Student: The target is a right-handed beta helix domain-containing protein from Bacteroidales, possibly just one domain of it: MLLINSKDAFWNTEHVTVYDSELIGEYLGWHSHNLRLVNCKISSTQPLCYAHDFVMENCVMADDADLCFEYSSINATIKSLVHSVKNSRSGSIMAESYGEIILDENIKAPGNCELRLWDNTTCFNQ
The starting minibinder is: NEDDVNIRIELDDDEFIELTMRGGVIDVTITSGSSSVEMIFTPRTDEQLLEFLDKLREIFAAVV
Where do they meet?

Tutor: Along the target's first twenty or so residues. The binder's fourth strand pairs with target His15, Thr17 and Tyr19 through backbone hydrogen bonds, while its helix lies against the loop around target Phe10 and its tail meets target Leu3. All structures and outcomes here are computed, not measured, so real binding may differ.

Student: What does the first step do, mutating binder Ala62 to Glu and Val63 to Ile?

Tutor: Predicted binding is reduced. Ala62 makes a backbone hydrogen bond with target Asn5; Glu instead rests against target Ser6 and Ala9 and bonds to Phe10's backbone. Ile63 settles against target Leu2, which Val only grazes. Losing the Asn5 bond may outweigh these gains.

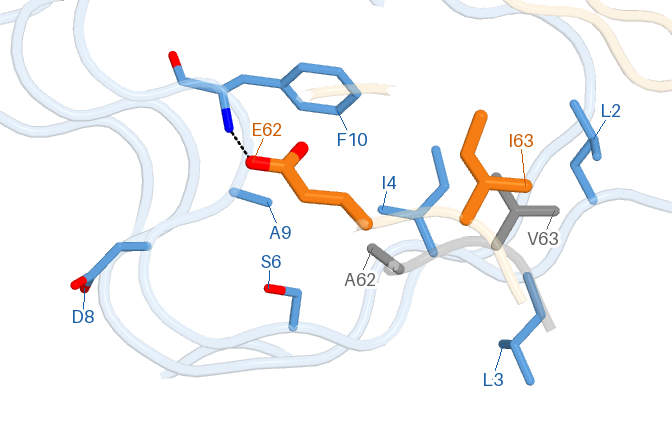
Ala62 to Glu and Val63 to Ile near target Leu2, Ser6 and Phe10, with old side chains gray, new ones orange and target residues blue. Only one of the repeated predictions is pictured each time, with dashes for its possible hydrogen bonds; the discussion ignores those that don't recur across predictions.

Student: Ser35 to Trp, with Ile59 to Leu?

Tutor: The predicted effect is strongly negative, and no reliable complex emerges. Ser35 nestles against target Met1, Leu2 and Asp20, hydrogen-bonding to the backbone of the latter two, while Ile59 touches target Phe10. Trp may not fit, though Leu could contribute.

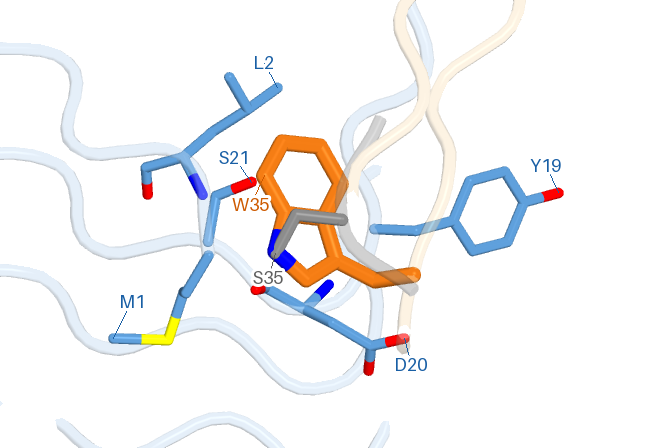
Ser35 to Trp, overlaid on the earlier pose near target Leu2 and Asp20.

Student: Val37 to Thr?

Tutor: Predicted binding is sharply reduced, leaving the binder's placement uncertain. Val37 sits against target Phe10 and Val18. Thr has a similar shape, so its hydroxyl probably suits this greasy patch poorly.

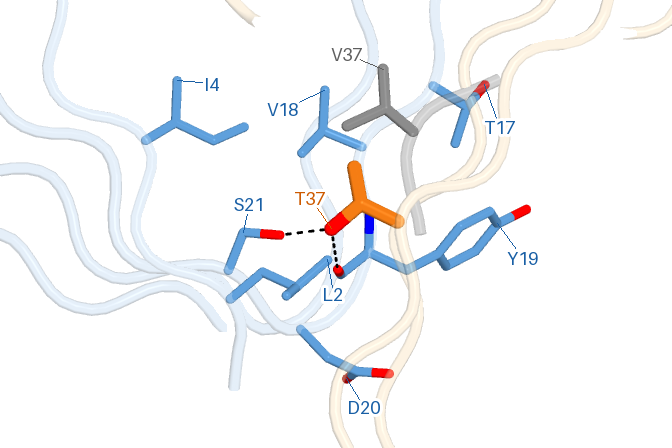
Val37 to Thr near target Ile4 and Val18.

Student: Ser35 to Ala, plus Val63 to Ala?

Tutor: The predicted effect is very negative, without a dependable pose. Ala35 lacks the hydroxyl that likely bonds to the target backbone, but trimming Val63, which skims target Leu2 through Ile4, may matter too.

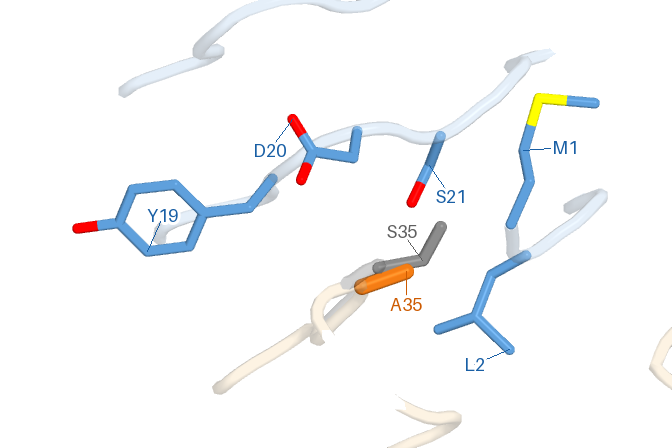
Ser35 to Ala beside target Met1, Leu2 and Asp20.

Student: Ser35 to Asn and Ala62 to Asn?

Tutor: Predicted binding is greatly reduced, and the docking is unresolved. Asn can hydrogen-bond, but perhaps not with Ser's geometry. Changing Ala62 could also disturb its bond to target Asn5.

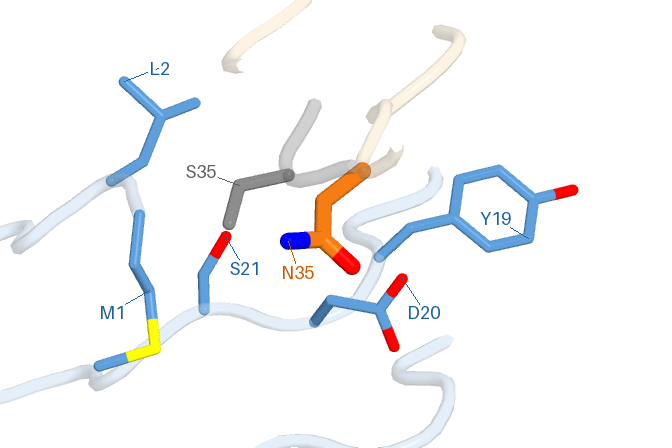
Ser35 to Asn, superimposed on the earlier pose near target Leu2 and Asp20.

Student: Glu38 to Pro?

Tutor: This has a large negative predicted effect, with no trustworthy pose. Glu38 pairs with target Thr17 through its backbone. Proline lacks an amide hydrogen and distorts strands, which probably breaks that pairing.

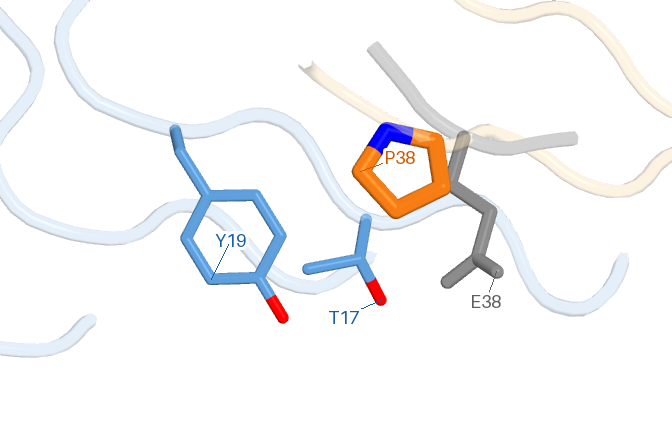
Glu38 to Pro near target Thr17 and Tyr19.

Student: Ser35 to Val, alone?

Tutor: Predicted binding is much reduced, and the binder finds no settled position. This isolates position 35, suggesting that the spot between target Leu2 and Asp20 needs both Ser's small size and its hydroxyl.

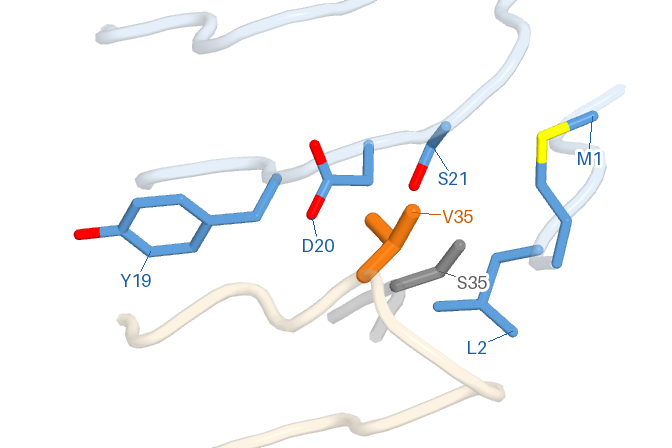
Ser35 to Val, laid onto the earlier pose beside target Leu2 and Asp20.

Student: Ser34 to Arg, with Lys55 to Gln?

Tutor: Predicted binding is improved, making this the running best. Lys55 leans on target Asn12 and Thr13, whereas Gln hydrogen-bonds to Trp11's backbone. Binder Phe41 also gains contact with target Glu14. Arg34, like Ser, only brushes target Tyr19 and Asp20, so Gln seems the likelier cause, though the mutations come together.

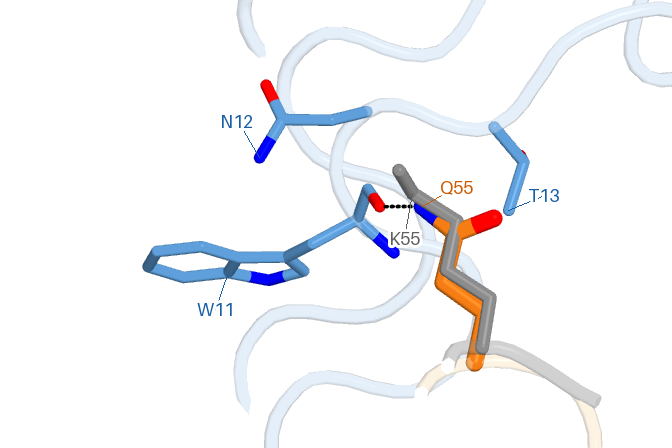
Lys55 to Gln near target Trp11, Asn12 and Thr13.

Student: From there, Ile40 to Ser and Val63 to Ala?

Tutor: The predicted effect is heavily negative. Position 40 keeps its backbone bond to target His15, and position 63 stays marginal. Despite gains elsewhere, binder Val37 loses target Phe10 and Phe41 loses Glu14. Ser may support the strand less well than Ile, though Ala63 could share the blame.

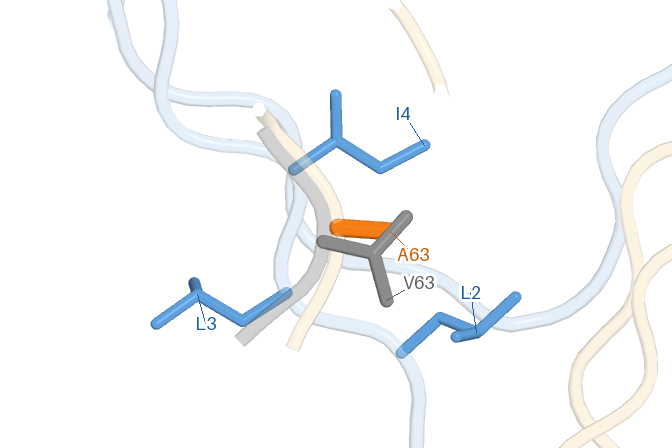
Val63 to Ala near target Leu2, Leu3 and Ile4.

Student: Glu58 to Ile?

Tutor: The predicted effect is positive, and this becomes the running best. Glu has no steady target contact, and Ile just reaches target Ser6 and Lys7. The benefit may be indirect: binder Met39 meets target Phe10, and Gln55 trades its Trp11 bond for bonds to the target's Asp8 and Phe10 backbone, although binder Val64 loses target Leu3.

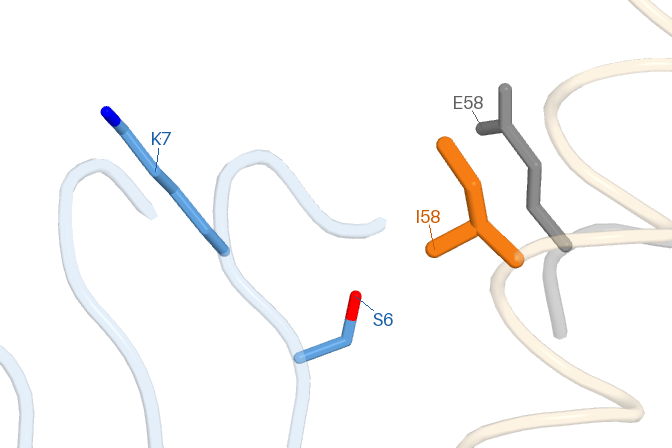
Ile replacing Glu58 near target Ser6 and Lys7.

Student: Arg34 to Asp and Phe41 to Leu?

Tutor: Predicted binding is essentially unchanged, so neither is kept. Position 34 remains peripheral despite the charge reversal, and Leu rests against target Glu14 as Phe does.

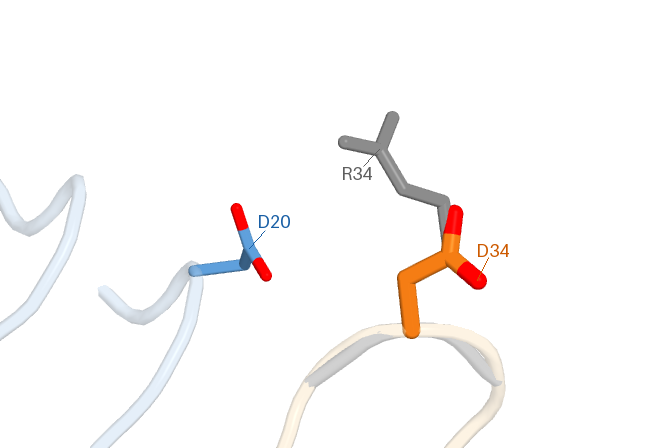
Arg34 to Asp near target Asp20.

Student: Ser36 to Arg, plus Phe52 to Tyr?

Tutor: Predicted binding is improved, and both join the running best. Arg36 keeps the backbone bond with target Tyr19 and adds side-chain packing there. Phe52 has no lasting target contact, but Tyr lies against target Thr13 and Glu14 and hydrogen-bonds to Glu14, presumably through its hydroxyl. Binder Glu38 and Phe41 also gain packing, while Met39 loses target Phe10. Either mutation could be responsible.

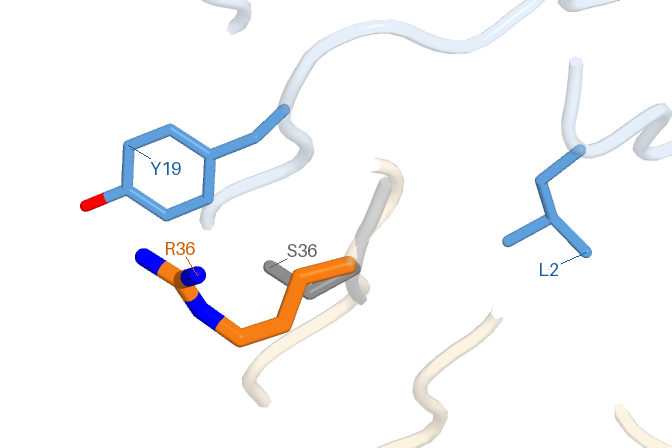
Ser36 to Arg near target Leu2 and Tyr19.

Student: Asp12 to Ser and Glu51 to His?

Tutor: The predicted effect is about neutral, so the running best stands. Binder position 12 stays off the interface. His51 bonds to target Trp11's backbone and presses on Asn12, which Glu scarcely reaches, but lost contacts at binder Tyr52 and Gln55 may cancel that.

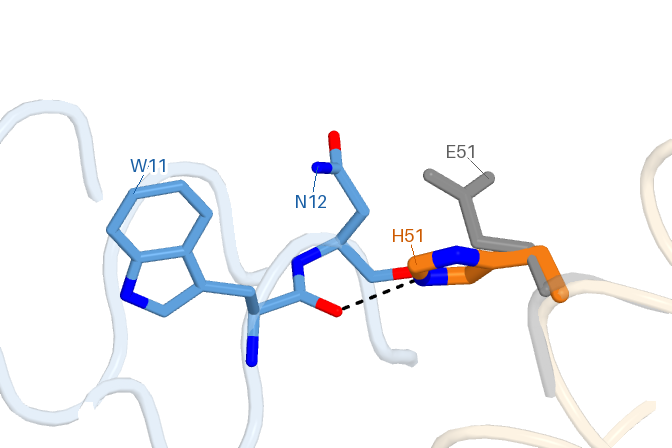
Glu51 to His near target Trp11 and Asn12.

Student: Arg8 to Leu, with Thr31 to Arg?

Tutor: Predicted binding is greatly reduced. Neither position steadily touches the target before or after, yet binder Glu38 and Phe41 lose packing. Direct contacts don't explain it; the binder's own sheet may be disturbed.

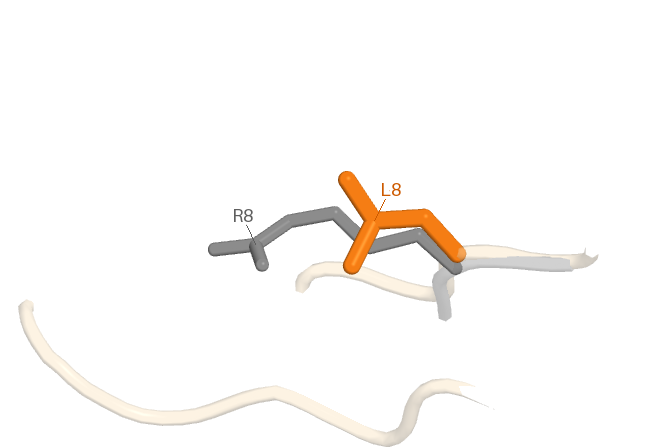
Arg8 to Leu, with no target residue close enough to draw.

Student: Ile40 to Arg?

Tutor: The predicted effect is strongly negative. The backbone bond with target His15 survives, but binder Tyr52 loses target Thr13 and Ala62 loses Ser6. As with Ser here, removing a branched, strand-favoring side chain may unsettle the interface.

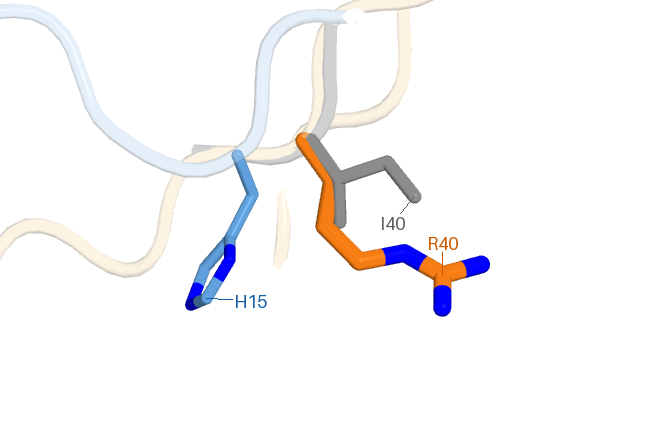
Ile40 to Arg beside target His15.

Student: Gln55 to Tyr?

Tutor: Predicted binding is reduced by a wide margin. Gln bonds to the backbone of target Asp8 and Phe10 and fits against Phe10, Trp11 and Thr13. Tyr keeps only Thr13, probably because a rigid ring cannot replace a slender amide in that loop.

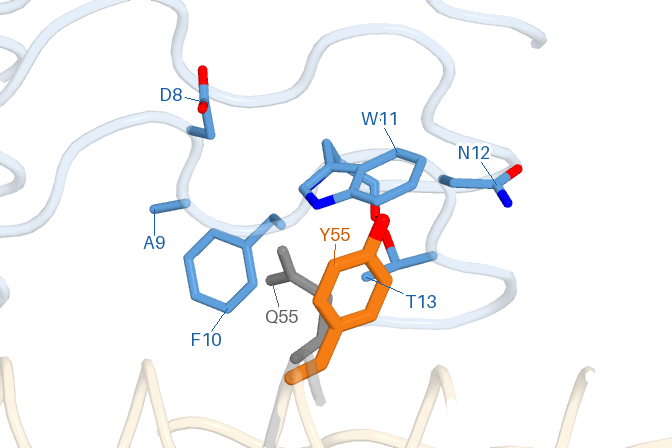
Gln55 to Tyr beside the target loop from Asp8 to Thr13.

Student: Ser32 to Lys?

Tutor: The predicted effect is negative. Both touch target Leu2, but with Lys, binder Glu38 and Phe41 lose packing, even as Met39 regains target Phe10. The longer chain may shift the binder.

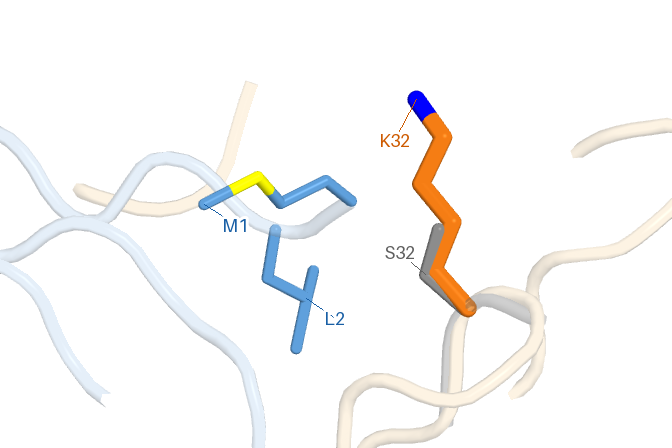
Ser32 to Lys near target Met1 and Leu2.

Student: Ala61 to Glu?

Tutor: Predicted binding is reduced. Neither residue holds a target contact, and binder Phe41 and Tyr52 lose packing for no evident reason.

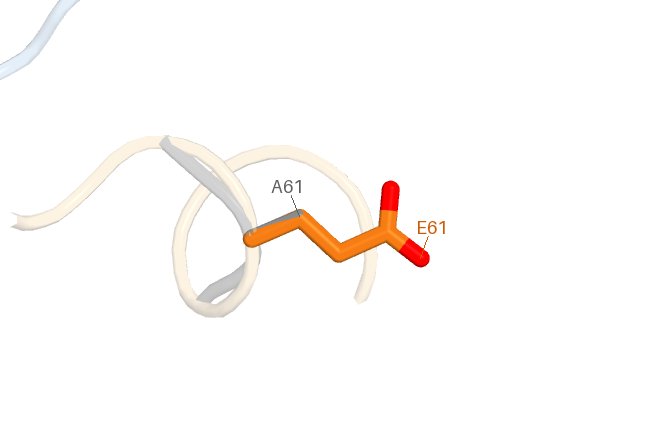
Ala61 to Glu, with no target residue within drawing range.

Student: Arg36 to Trp and Pro43 to Gly?

Tutor: Together they have a negative predicted effect. Trp keeps the contacts with target Tyr19 and adds Thr17, while Gly, like Pro, hardly reaches target Glu14. Other contacts appear, but binder Glu38 loses target Tyr19 and Phe41 loses Thr13 and Glu14. Trp might crowd its neighbor, or Gly loosen the loop.

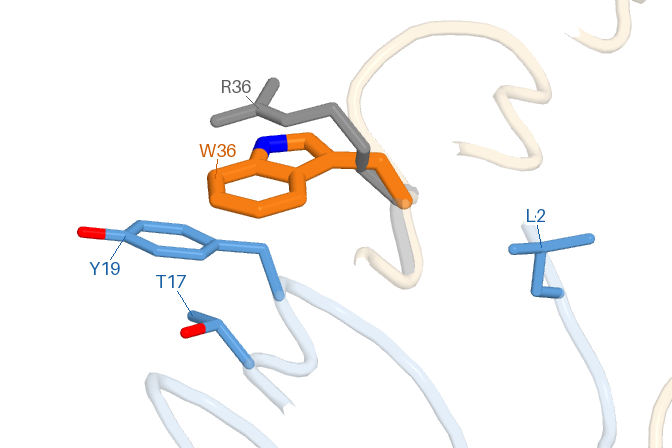
Arg36 to Trp near target Thr17 and Tyr19.

Student: Which design is best overall?

Tutor: The one carrying Arg34, Arg36, Tyr52, Gln55 and Ile58. Its predicted binding is greatly improved over the start, and its interface is confidently modelled: NEDDVNIRIELDDDEFIELTMRGGVIDVTITSGRSRVEMIFTPRTDEQLLEYLDQLRIIFAAVV

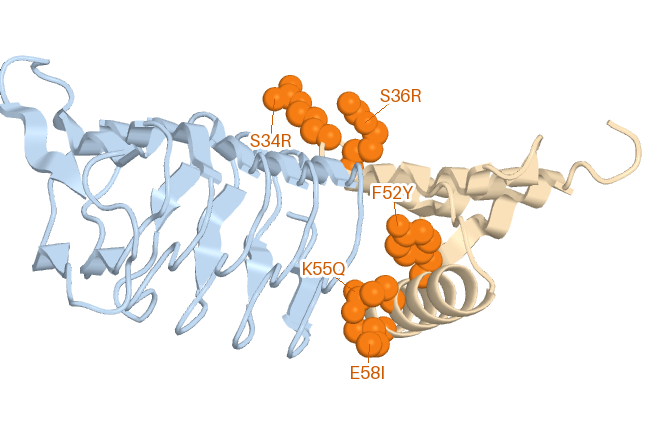
The final complex, target pale blue and binder pale orange, with side chains that differ from the start as orange spheres.

Student: So what does this target want?

Tutor: The predictions favor an unbroken binder strand, with positions 36, 38 and 40 pairing with target Tyr19, Thr17 and His15. They favor small, hydrogen-bonding Ser35 between target Leu2 and Asp20, nonpolar Val37 against target Phe10 and Val18, and Ile at 40. On the helix, they favor Gln55's amide reaching the target loop's backbone, Ile at 58, and retaining Ile59 on target Phe10 and Ala62 beside target Asn5. Arg36 on target Tyr19 and Tyr52 at target Glu14 are favored as a pair.

They argue against replacing Ser35, and against proline in the pairing strand, a hydroxyl at 37, a bulky ring at 55, Lys at 32 or Glu at 61. Even positions away from the interface cannot be assumed free to change.